# An antibody Fv against acylphosphatase

The starting design is an antibody Fv that sits across a helix of acylphosphatase and the loops beside it.

Target: MKKRLHIIVSGRVQGVFYRLTTKRQAKILNLTGWVKNKDDGTVEIIAEGEEENLRKLIAWCRKGPLIARIDNLETKWKEYKKEFEYFSVRY

Starting design: VH: QVQLVQSGAEVKKPGSSVKVSCKASGGTSSNYFISWVRQAPGQGLEYLGEVLLFFGFTNYNKKFKGRVTITADKSTSTAYMELSSLRSEDTAVYYCAREDYKDGYDDEYDIYWGQGTMVTVSS VL: DVVMTQSPLSLPVTLGQPASISCRSSQSLRESPSNDKLNWFQQRPGQSPRRLIYKVSNRDSGVPDRFSGSGSGTDFTLKISRVEAEDVGVYYCMQNLQIPYTFGQGTKLEIK

Numbering is sequential along each chain. Binder residues are marked heavy or light, and all others are the target's. Heavy Glu50 and heavy Glu99 form salt bridges with Arg24, while heavy Asp106 and light Glu31 pair with Lys23. Nonpolar and aromatic heavy-chain residues cover Phe17, Leu20, Trp60 and Ile67.

Every structure and effect described here is computed, not measured. Each variant is compared with the parent sequence, the best design so far.

## Heavy CDR3 and the helix

True or false: heavy Y101K with heavy Y105H would favor binding.

Prediction: False; binding is strongly disfavored, and the parent stays. Heavy Tyr101 lay against Leu20 and hydrogen-bonded to Arg24, while heavy Tyr105 grazed Tyr91. The variant cannot be placed reliably. Lysine near Arg24 may be repelled, but neither swap is tested alone.

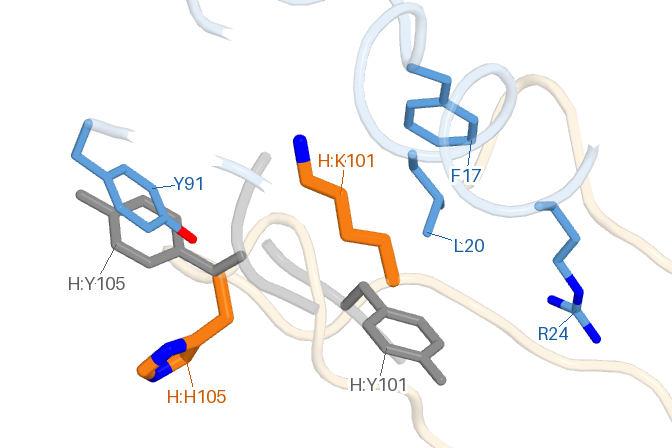
Heavy Y101K and Y105H, with old side chains gray, new ones orange, and target Phe17, Leu20, Arg24 and Tyr91 blue. Throughout, dashed lines are the polar contacts of just the one model drawn; the text follows the consensus of the predictions, so the two can differ.

Does heavy D106I with light L97Y affect binding?

Prediction: It seems to: binding improves, and both swaps are kept. Heavy Ile106 trades aspartate's Lys23 salt bridge for packing against Val16, Arg19, Leu20, Val89 and Tyr91, and heavy Asp107 takes over the bridge. Light Tyr97 keeps the backbone hydrogen bond to Lys27 and adds packing there. Covering more nonpolar surface while keeping Lys23 paired plausibly helps.

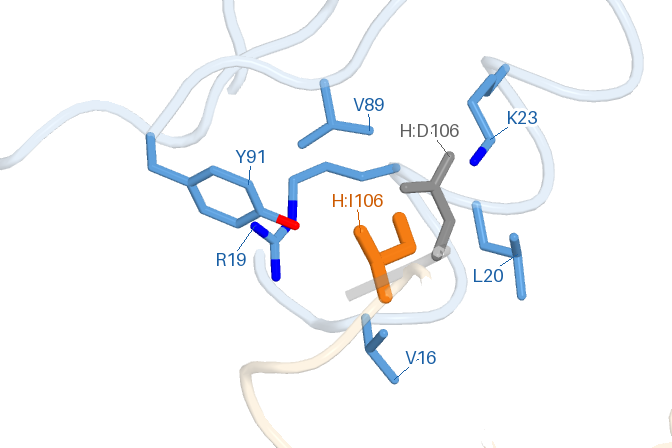
Heavy D106I with target Val16, Arg19, Leu20, Lys23, Val89 and Tyr91.

## Around Phe17, Leu20 and Arg24

Would heavy F55E with light Y101V bind any differently from the parent sequence?

Prediction: No, essentially no differently, so neither swap is kept. Heavy Phe55 touched Phe17 and Ile67; glutamate lies along Pro65, Leu66 and Ile67, hydrogen-bonding to that loop's backbone. Light Val101 loses tyrosine's hydrogen bond to Arg24. Gain and loss may cancel.

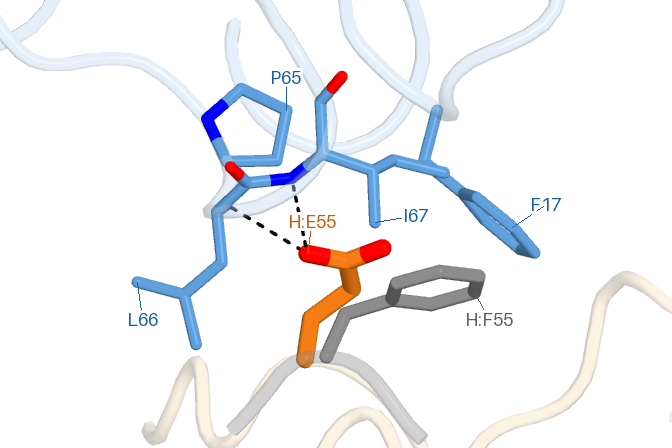
Heavy F55E with target Phe17, Pro65, Leu66 and Ile67.

I need a binder at least as good as the parent. Does heavy I106D with light I99L clear that bar?

Prediction: No, it falls short and is dropped. Heavy Asp106 reclaims Lys23 from heavy Asp107 but retains only Leu20 of isoleucine's packing partners. Light Leu99 newly reaches Ile28, apparently too little to compensate.

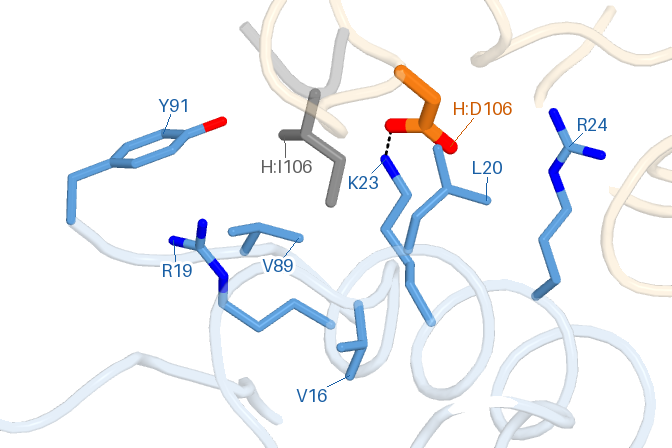
Heavy I106D with target Val16, Arg19, Leu20, Lys23, Val89 and Tyr91.

Compared with the parent, does heavy F33L with light Y101M improve binding?

Prediction: No, binding is on a par, and the parent stays. Heavy Phe33 rested against Phe17, Leu20 and Arg24, whereas leucine only brushes Arg24. Light Met101 gives up the Arg24 hydrogen bond. New contacts from heavy Phe55 and heavy Asp107 may offset these losses.

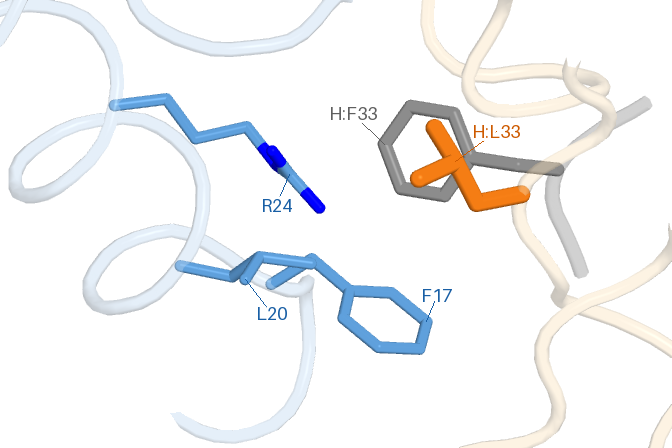
Heavy F33L with target Phe17, Leu20 and Arg24.

## The flanking loops and the helix end

How would you characterize the impact of heavy S29Y with heavy G104Y on the bound state?

Prediction: It is stabilized, and both swaps are kept. Heavy position 29 has no lasting target contact before or after. Heavy Tyr104 skims Arg19 as well as the Tyr91 that glycine grazed, and heavy Phe55 gains Leu66. These small changes do not clearly explain the gain.

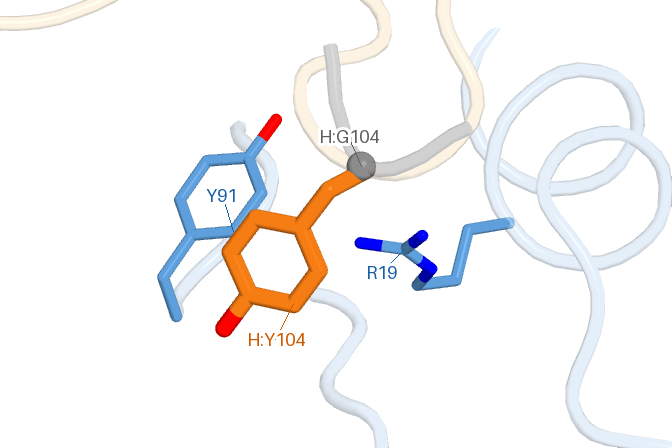
Heavy G104Y with target Arg19 and Tyr91.

True or false: heavy F55I with light P33L would favor binding.

Prediction: False; binding is disfavored, and both swaps are dropped. Heavy Ile55 holds Pro65 and Ile67 but loses Phe17 and Leu66. Light Leu33 scarcely reaches Tyr86, where proline nestled, and heavy Ile106 loses Val16. Looser packing at both loops together may be responsible.

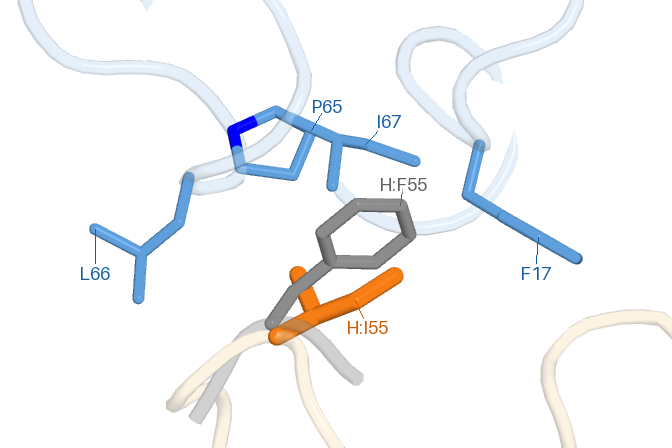
Heavy F55I with target Phe17, Pro65, Leu66 and Ile67.

Does heavy Y104W with light P33N affect binding?

Prediction: It seems to: binding weakens greatly, so the parent stands. Heavy Tyr104 skimmed Arg19 and Tyr91, and light Pro33 sat against Tyr86. The variant has no dependable placement, so blaming tryptophan's bulk or the lost proline ring would be conjecture.

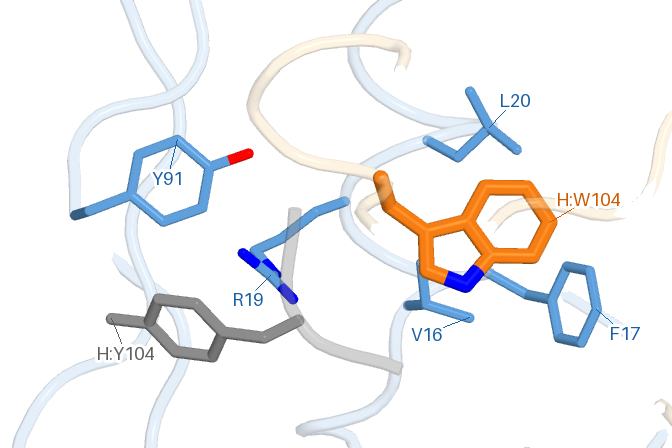
Heavy Y104W laid onto the parent's pose, with target Val16, Phe17, Arg19, Leu20 and Tyr91.

Would light N96D with light Q98E change how strongly the Fv binds?

Prediction: No, essentially not, and neither swap is kept. Light position 96 makes no stable target contact either way, and light Glu98 loses glutamine's hydrogen bond to Asn30. That bond may matter little, or be offset by heavy Glu50 and heavy Phe57 settling against Arg24.

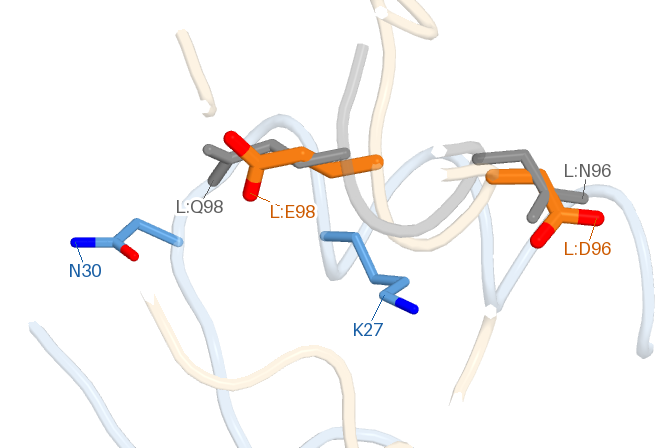
Light Q98E and N96D with target Lys27 and Asn30.

Is light P33L with light N96D at least as good as the parent sequence?

Prediction: Yes, it matches the parent without replacing it. Light Leu33 again loosens the Tyr86 contact, and light Asp96 finds no steady target partner. Heavy Asp107 loses its Lys23 bridge, perhaps balanced by added packing at Arg24 and Tyr91.

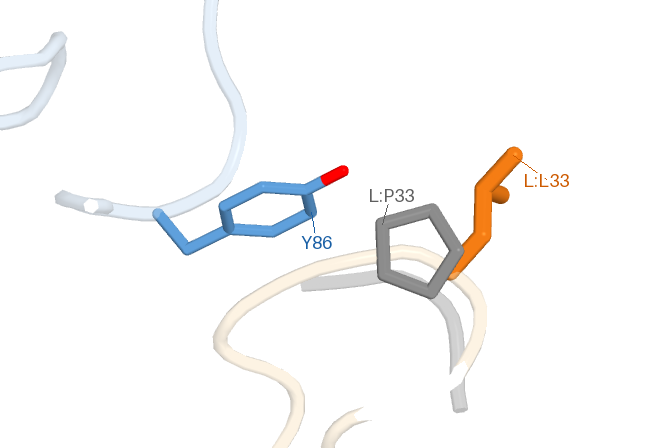
Light P33L with target Tyr86.

Compared with the parent, does heavy F55I with light N96D improve binding?

Prediction: Yes, binding improves, and both swaps are kept. Heavy Ile55 again retains only Pro65 and Ile67, and light Asp96 still has no lasting contact. Elsewhere, heavy Phe57 gains Arg24, and heavy Asp107 packs against and hydrogen-bonds to Tyr91. Neither swap gave a gain alongside light P33L, so the combination seems to matter; their own contacts do not explain it.

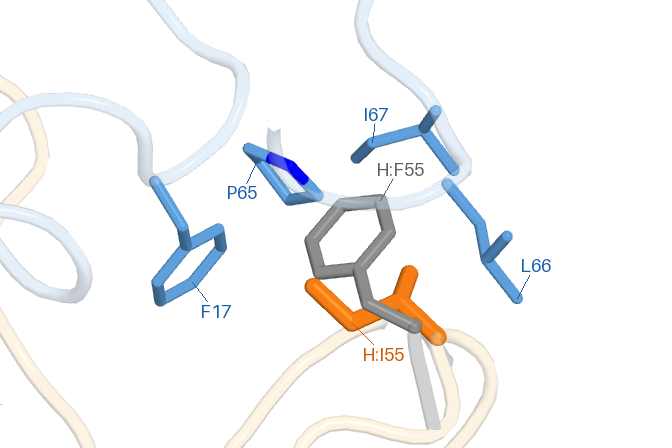
Heavy F55I with target Phe17, Pro65, Leu66 and Ile67.

## The CDR3 loops and their neighbors

What do light S32Y and light I99R together do to the bound state?

Prediction: They greatly destabilize it and are dropped. Light Tyr32 rests on Tyr86, which serine only grazed. Light Arg99 presses against Ile28 and Arg24, putting positive charges together where isoleucine made glancing contact. Repulsion is a plausible cause, and heavy Asp103 and heavy Tyr104 also lose their backbone hydrogen bonds to Arg19.

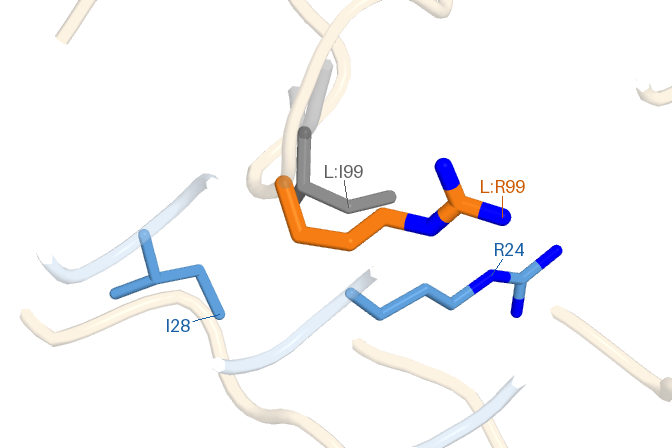
Light I99R with target Arg24 and Ile28.

True or false: heavy I55F with heavy I106A would favor binding.

Prediction: False; binding is strongly disfavored, and the parent stays. Heavy Phe55 regains Phe17, but heavy Ala106 loses isoleucine's hold on Arg19, Leu20, Val89 and Tyr91. Neighboring hydrogen bonds to Arg19 and Tyr91 also go. Alanine is probably too small for this patch.

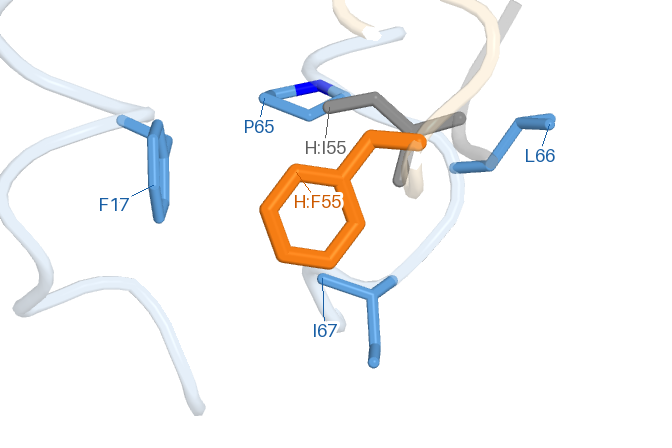
Heavy I55F with target Phe17, Pro65, Leu66 and Ile67.

Does heavy I106Y with light I99D affect binding?

Prediction: It seems to: binding weakens sharply, and neither swap is kept. Heavy Tyr106 loses isoleucine's packing and merely brushes Tyr91, while light Asp99 meets Ile28 instead of grazing Arg24. The Fv shifts, and heavy CDR3 loses backbone hydrogen bonds to Arg19. Tyrosine may be too bulky, though either swap could contribute.

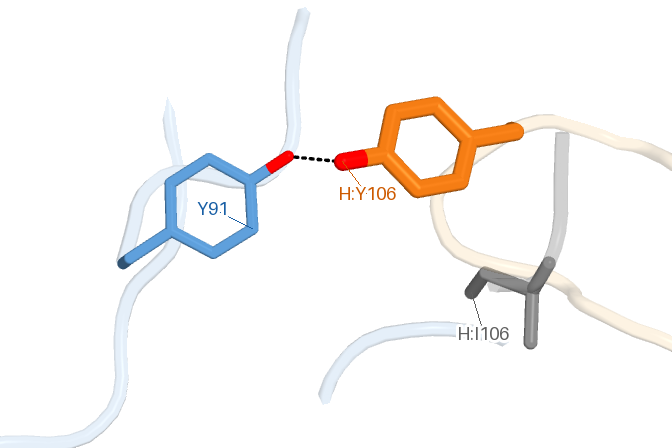
Heavy I106Y with target Tyr91, the parent laid onto the new pose.

Would heavy I55Y with heavy Y105F bind any differently from the parent?

Prediction: Yes, more weakly, so the parent stands. Heavy Tyr55 keeps Ile67 and trades Pro65 for packing and a backbone hydrogen bond with Leu66. Heavy Phe105 meets Tyr91 as tyrosine did. Heavy Asp107 loses its Lys23 bridge, but that loss was tolerated earlier, leaving the cause unclear.

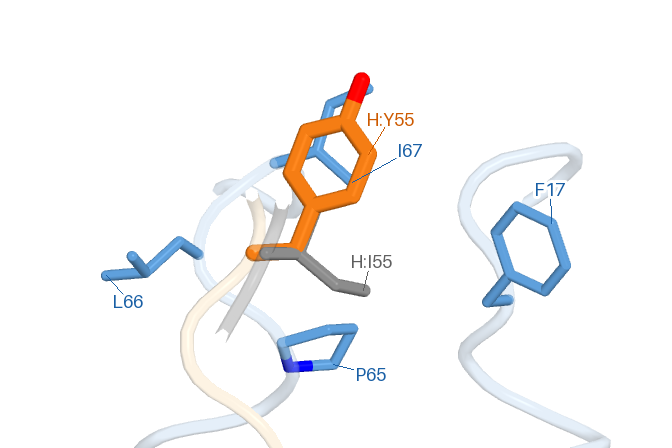
Heavy I55Y with target Phe17, Pro65, Leu66 and Ile67.

## The whole interface

The best design carries heavy S29Y, F55I, G104Y and D106I with light N96D and L97Y. It is predicted to bind far better than the start, with moderate confidence in the modelled interface.

Final design: VH: QVQLVQSGAEVKKPGSSVKVSCKASGGTYSNYFISWVRQAPGQGLEYLGEVLLFIGFTNYNKKFKGRVTITADKSTSTAYMELSSLRSEDTAVYYCAREDYKDYYIDEYDIYWGQGTMVTVSS VL: DVVMTQSPLSLPVTLGQPASISCRSSQSLRESPSNDKLNWFQQRPGQSPRRLIYKVSNRDSGVPDRFSGSGSGTDFTLKISRVEAEDVGVYYCMQDYQIPYTFGQGTKLEIK

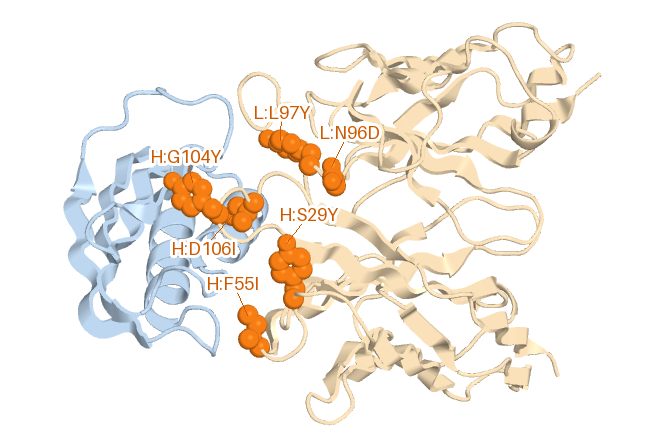
The final complex, with the target pale blue, the binder pale orange, and side chains changed from the start as orange spheres.

The predictions favor a medium-sized nonpolar side chain at heavy position 106, where isoleucine meets Arg19, Leu20 and Val89. Around it, the favored design pairs the basic helix with acids: heavy Glu50 and heavy Glu99 at Arg24, and heavy Asp107 and light Glu31 at Lys23. Aromatic rings add packing, with heavy Phe57 and heavy Tyr101 along the helix, heavy Tyr104 at Tyr91, and light Tyr97 at Lys27. Heavy Ile55 is favored in the company of light Asp96 and light Pro33, while heavy position 33 and light position 101 appear more tolerant.

Because the swaps came in pairs, individual preferences remain inferences. With that caution, the predictions favor avoiding aspartate, alanine or tyrosine at heavy position 106, heavy Trp104 combined with light Asn33, and positive charge near Arg24.